Mutating a nanobody against a DUF3343 domain-containing protein

The target is a DUF3343 domain-containing protein from an Oscillospiraceae bacterium. Its site comprises a helical face, neighboring strands and loops, and the C-terminus.

Target sequence: MDFAIIAFSSSTAANRLKKLALERNFYGVTIQQTPRALSQNGCSYSIRCPISTLTGLLGLADSYGVTHGYVYRESVDAAGRTFYQRMS

Starting nanobody: QVQLVETGGGLVQAGGSLRLSCAASGRYFFLYAMAWFRQAPGTEREFVALINILDSTKYADSVKGRFVISRDNDKNMAYLQMNSLKSEDTAIYYCGAGSGFDNRGLTKESAYDYWGQGTQVTVSS

Here is the predicted structure of the unmutated complex.
Amino acid sequence: MDFAIIAFSSSTAANRLKKLALERNFYGVTIQQTPRALSQNGCSYSIRCPISTLTGLLGLADSYGVTHGYVYRESVDAAGRTFYQRMS
Amino acid sequence: QVQLVETGGGLVQAGGSLRLSCAASGRYFFLYAMAWFRQAPGTEREFVALINILDSTKYADSVKGRFVISRDNDKNMAYLQMNSLKSEDTAIYYCGAGSGFDNRGLTKESAYDYWGQGTQVTVSS
Repeated sequence: MDFAIIAFSSSTAANRLKKLALERNFYGVTIQQTPRALSQNGCSYSIRCPISTLTGLLGLADSYGVTHGYVYRESVDAAGRTFYQRMS
Repeated sequence: QVQLVETGGGLVQAGGSLRLSCAASGRYFFLYAMAWFRQAPGTEREFVALINILDSTKYADSVKGRFVISRDNDKNMAYLQMNSLKSEDTAIYYCGAGSGFDNRGLTKESAYDYWGQGTQVTVSS
């Protein structure tokens, strides 16, 4: 299963989206420190979610005016290493 | 929520190439599967190619090896490179956008909620 990483420059925005998601029974949604490979732009906080939930989460962010940074696909290569591809 | 505009159609000789473009407007283009369908006079709209949100592609048997679908999420664009064109490729080509990512379901017209107005492709012999 692939995951998505939604980057945030604000912990307030990340926490708000997670709270909205929990209130609407989104599961598998976690807040984490932005992966080191993605932290070049000062987005220190991220939401990690199953890729299947991404459309709903971003719709929720849009409906409530929650600002976020780039969105990435998280994958694992043949050597078992995690890598990221920007989707947005 | 998403508006689509196709460009790149025209008249081309058999054996030639065309590249169709589909410009999308609206937020979160990268969350949509994109497809090309076509319709010739007197026929139903038929599936040509799709690319889902994970960049997985599928093609109709009639176009495999000749057509290539691609997308550019930074530019909100989808493309259809059409090579080795044949007279039976003559049709109006439509770009569609939908929210699923299962390629088997995405070959059906009903999987796409947003459509462009179409662009005419005419292949002369």

Every structure and binding effect described here is computed, not measured. Numbering runs sequentially along each chain. Each candidate mutates the reference, the best binder so far. The first reference is the starting nanobody, which has no reliable position on the target.

1. R27→H, Y28→H and F30→Y alter the binder's CDR1, whose contacts are still undefined. With these mutations, predictions suggest, the binder may well bind less avidly. No dependable pose emerges to explain why, and the reference stays.

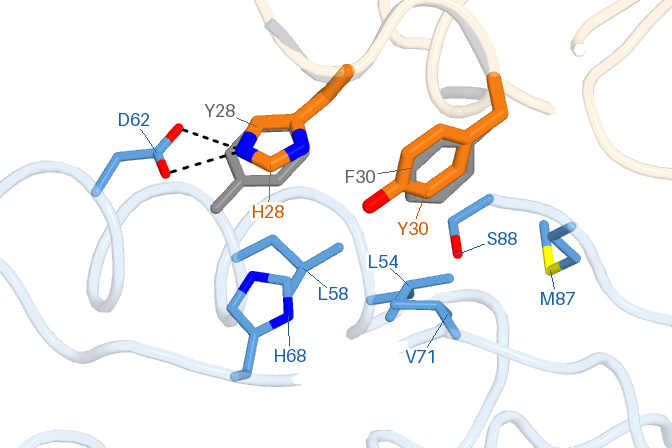
F30→Y and Y28→H, with old side chains gray and new ones orange, near target L58, D62, H68 and M87 in blue. Only one of the repeated predictions is pictured each time, with dashes for its possible hydrogen bonds; the text counts only contacts that most of the models share.

2. Y28→F removes a hydroxyl in CDR1, and L54→I shifts a side-chain branch in CDR2. Neither original residue has assignable contacts. Applied to this binder, the pair is predicted to be detrimental to binding. The pose remains uncertain, and both are dropped.

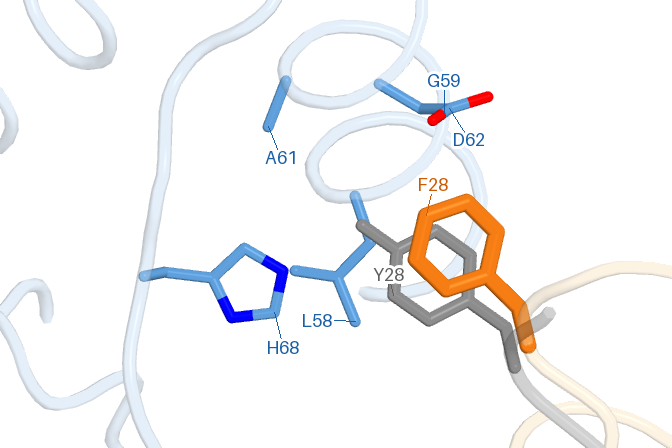
Y28→F near target L58, D62 and H68.

3. F30→Y alone adds a hydroxyl to a CDR1 ring with no established partners. Relative to the reference, it weakens the computed association and is discarded. There is still no trustworthy pose, but the position may prefer a wholly nonpolar ring.

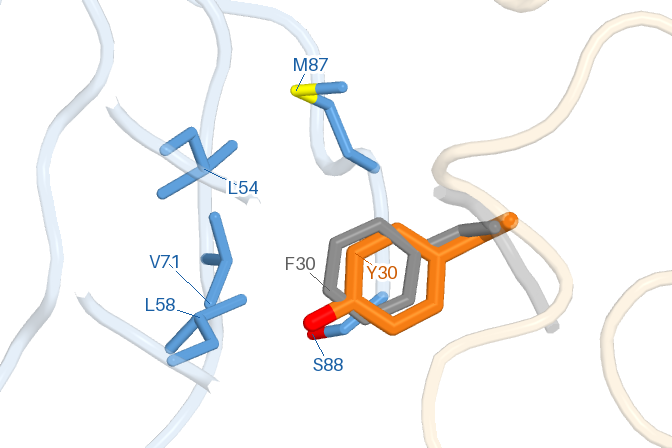
F30→Y near target L58, V71, M87 and S88.

4. G98→R and S99→I enlarge two small CDR3 residues whose contacts are unknown. Predicted binding goes up, and this candidate becomes the reference. A defined pose appears, with binder I99 against target T55, while binder R98 makes no lasting contact. Isoleucine may supply nonpolar packing, and replacing glycine may stiffen the loop, but their contributions cannot be separated.

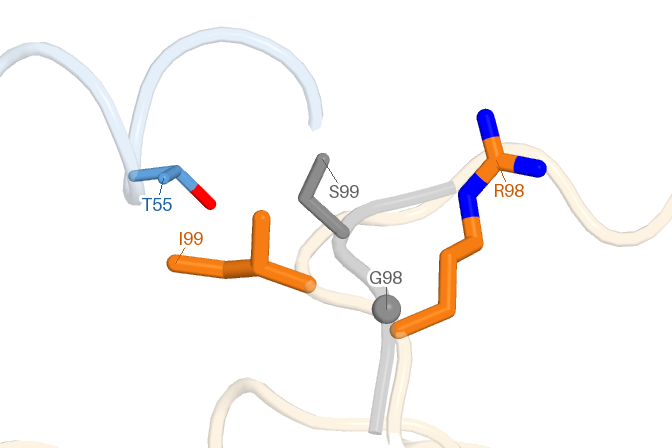
S99→I and G98→R with target T55.

5. Y28→Q replaces a ring that lies against target L58, D62 and H68 and hydrogen-bonds to that histidine. M34→I in CDR1 and D55→N in CDR2 change residues without stable contacts. With all three, the modelled binder may well bind less avidly, so the reference stands. The pose becomes uncertain, leaving the responsible mutation unclear.

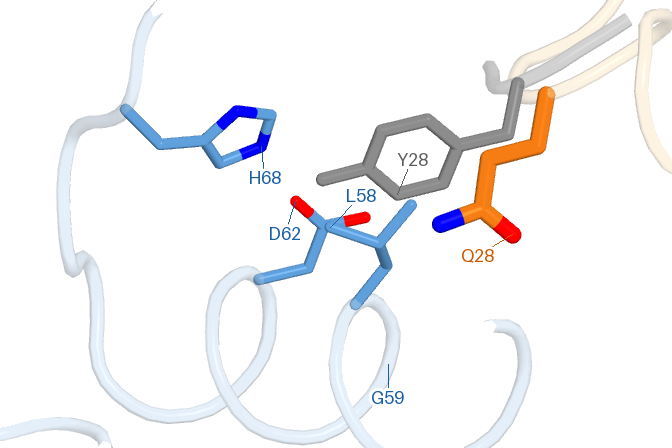
Y28→Q near target L58, D62 and H68.

6. F30→Y, L31→P and F101→I change three hydrophobic contacts. In CDR1, F30 meets target L58, V71, M87 and S88, and L31 meets target L54, T55 and L58. In CDR3, F101 covers target I51, S52, L54 and T55. The combination is predicted to be strongly detrimental to binding and is rejected. No reliable pose survives, perhaps because proline distorts CDR1 or the hydroxyl fits poorly among nonpolar neighbors.

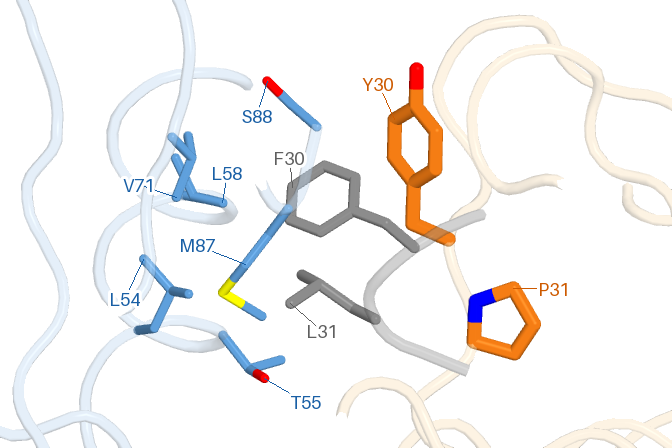
F30→Y and L31→P overlaid on the reference pose, near target L54, T55, L58 and M87.

7. Y28→Q removes the ring from target L58, D62 and H68, I99→R replaces the residue resting on target T55, and N103→G trims a noncontacting CDR3 residue. Relative to the reference, the computed association is far stronger, and all three carry forward. Binder Q28 touches target L58 and hydrogen-bonds to its backbone, while R99 bonds to the backbone of target T55. Binder F101 loses contact with target L54. Long polar side chains may suit this helix by reaching its main chain, though no single mutation can take the credit.

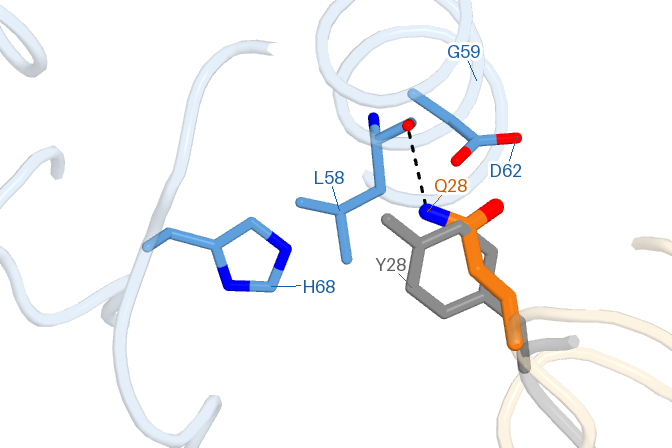
Y28→Q beside target L58, G59, D62 and H68.

8. L31→E puts a charge where leucine meets target L54, T55 and L58, and G100→H enlarges a CDR3 glycine that grazes target T55. With both, the binder is expected to bind far less avidly, and neither is kept. Its placement becomes unreliable. Burying a carboxylate beside leucines is probably costly, and histidine may crowd the helix.

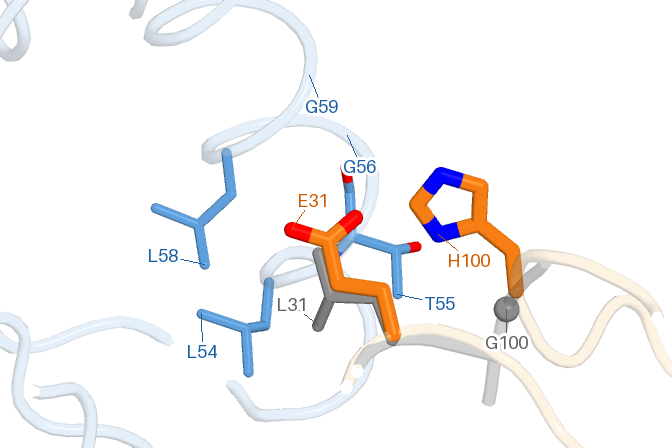
L31→E and G100→H overlaid on the reference pose, near target L54, T55 and L58.

9. F30→Y and L31→F enlarge the two residues sharing target L58, while G100→K adds a long, charged chain beside target T55. Applied together, they are predicted to harm binding severely, so the reference holds. The candidate has no settled pose. This patch may have little room for extra bulk, even when it is hydrophobic.

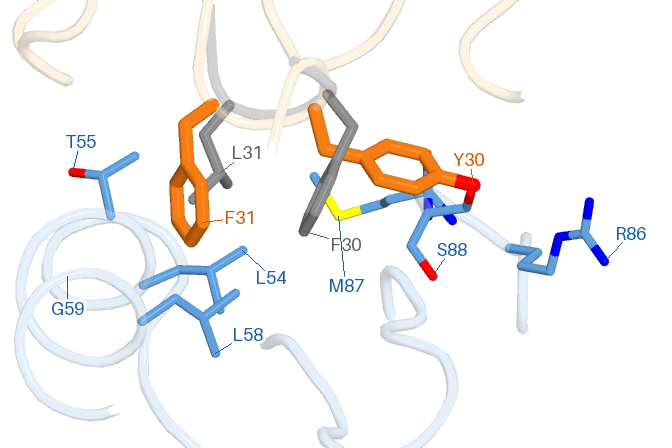
L31→F and F30→Y overlaid on the reference pose, near target L54, T55, L58 and M87.

10. Q28→Y replaces the glutamine bonded to target L58. In CDR2, I53→L alters a residue brushing target T55 and M87, and S56→K changes a noncontacting one. Relative to the reference, the modelled association is much weaker, and the set is dropped. Binder Y28 keeps the backbone bond, contacts target D62 and H68, and hydrogen-bonds to the latter. However, binder R27 stops packing against target D62, and L53 brushes only target M87. The ring may displace its arginine neighbor, although the CDR2 mutations could also be responsible.

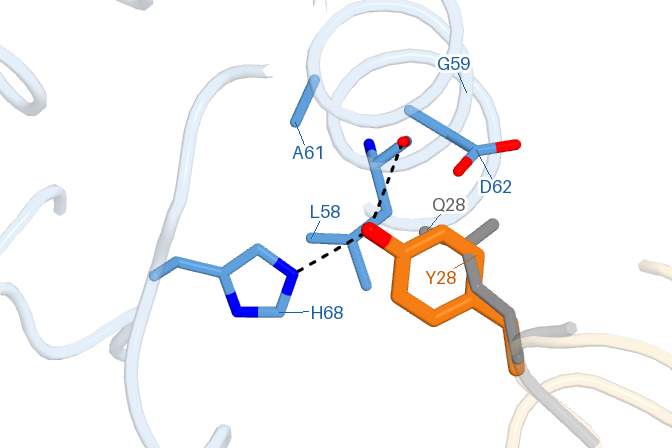
Q28→Y near target L58, D62 and H68.

11. F101→L shrinks the CDR3 side chain resting on target I51. Computed binding goes up, making this the reference. Binder L101 only skims target I51 and T55, while R99 gains packing against that threonine and binder L31 loses it. The smaller residue may let CDR3 settle better against the helix, so the benefit could be indirect.

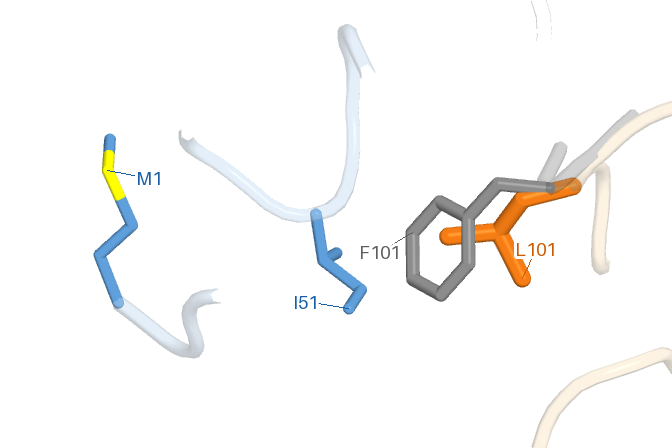
F101→L with target M1 and I51.

12. D55→N and K58→E in CDR2, with D102→S in CDR3, change charged residues that lack persistent target contacts. In the prediction, the binder may well bind much as before, and the reference stays. The replacements also make no lasting contacts, which probably explains the indifference.

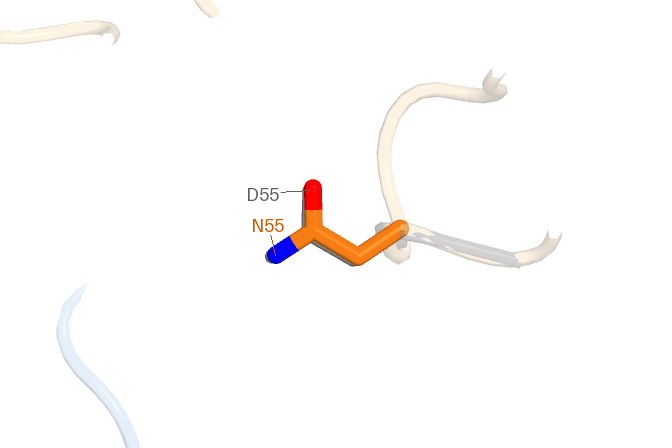
D55→N, with no target residue close enough to draw.

13. Q28→F replaces an amide that touches target L58 and D62 and bonds to the L58 backbone. Applied alone, it is predicted to be highly detrimental to binding and is rejected. Binder F28 retains only target D62, although L31 gains contact with target T55, and L101 with target I51 and S52. Losing the hold on target L58 may matter. Yet tyrosine keeps that hold in candidate 10, which also fares badly, so aromatic bulk may contribute.

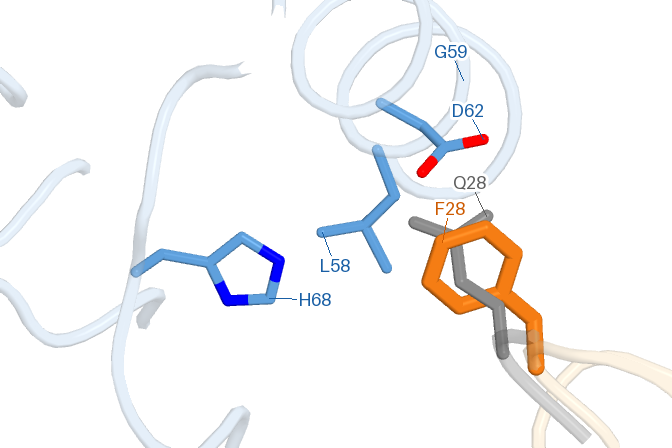
Q28→F near target L58, G59, D62 and H68.

14. M34→I alone changes a CDR1 residue with no regular target partner. Relative to the reference, the predicted association is essentially unaltered, and the mutation is not adopted. Isoleucine finds no partner either, suggesting that this position lies outside the interface.

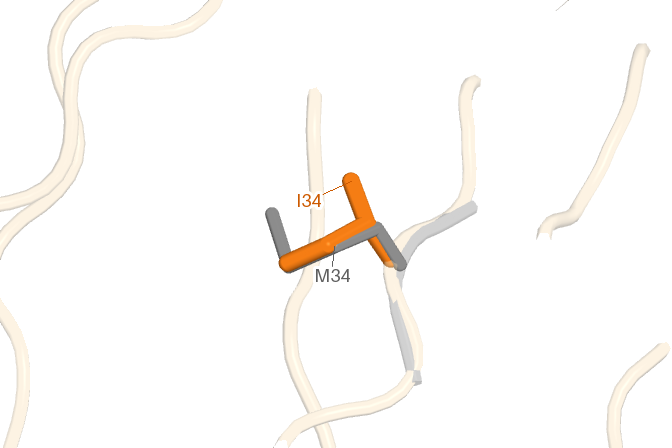
M34→I, with no target residue near enough to show.

15. K58→E alone reverses a CDR2 charge that has no sustained target contact. Modelled binding stays about level, and the reference is retained. Glutamate likewise engages nothing consistently, so the sign of this charge seems unimportant.

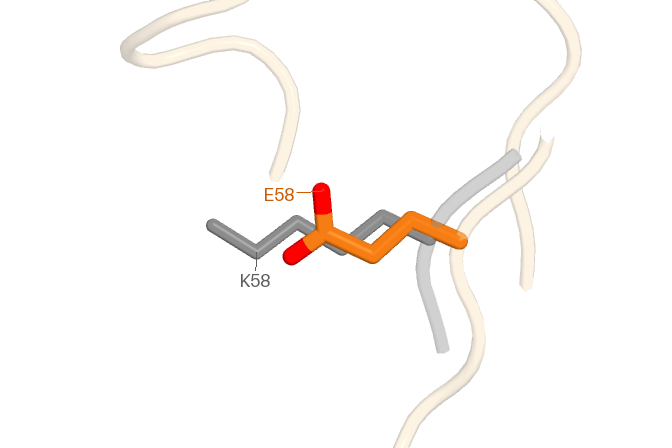
K58→E, with no target residue within drawing range.

16. I53→P and G100→H alter residues that graze target T55, the former also brushing target M87. L54→S removes a CDR2 leucine lying against target I51 and R73. With these mutations, the binder is expected to bind far less avidly, and none is kept. The pose is no longer dependable. Lost nonpolar packing, a constrained CDR2 backbone or crowding in CDR3 could each contribute.

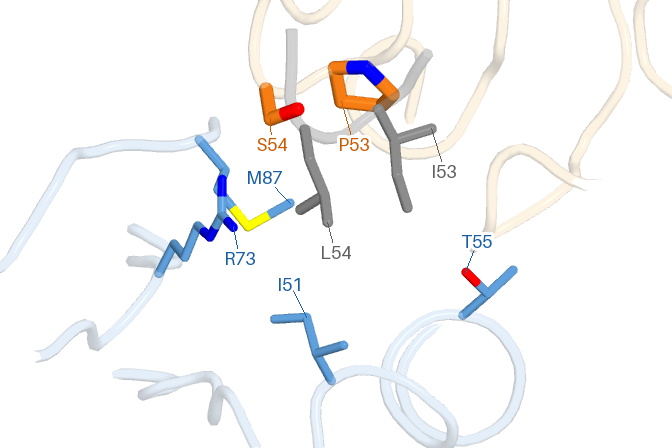
L54→S and I53→P overlaid on the reference pose, near target I51, T55, R73 and M87.

The best design is candidate 11, which carries Y28→Q, G98→R, S99→R, F101→L and N103→G. It has a confidently modelled interface and is predicted to bind far better than the starting nanobody.

Final sequence: QVQLVETGGGLVQAGGSLRLSCAASGRQFFLYAMAWFRQAPGTEREFVALINILDSTKYADSVKGRFVISRDNDKNMAYLQMNSLKSEDTAIYYCGARRGLDGRGLTKESAYDYWGQGTQVTVSS

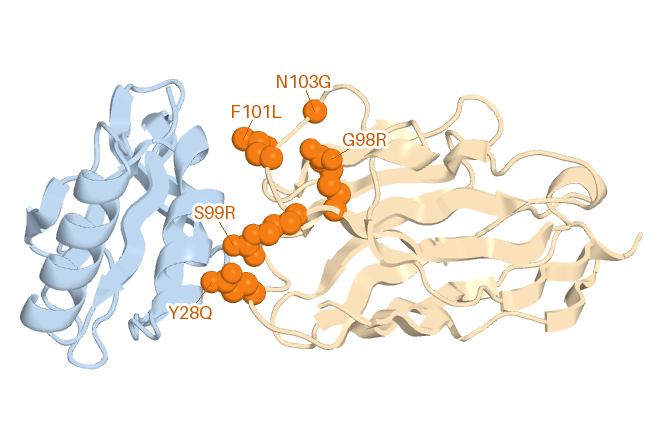
The final complex, with the target pale blue, the binder pale orange and side chains that differ from the start as orange spheres.

The predictions favor a hydrophobic center with polar contacts around it. Binder F30 covers target L58, V71, M87 and S88, binder L31 meets target L54 and L58, and binder L54 lies against target I51 and R73. Glutamine at binder position 28 and arginine at 99 reach the backbone of target L58 and T55, respectively, while leucine is preferred to phenylalanine at 101. Binder R27 forms a salt bridge with target D62. From the binder's framework, D74 pairs with target R86, and N73 hydrogen-bonds to the backbone of target M87.

The predictions disfavor tyrosine at binder position 30 and, once R99 is present, an aromatic ring at 28. Replacing binder L31, I53, L54 or G100 also looks risky, though that evidence comes only from combined mutations. The substitutions tried at binder positions 34, 55, 58 and 102 offer no predicted gain.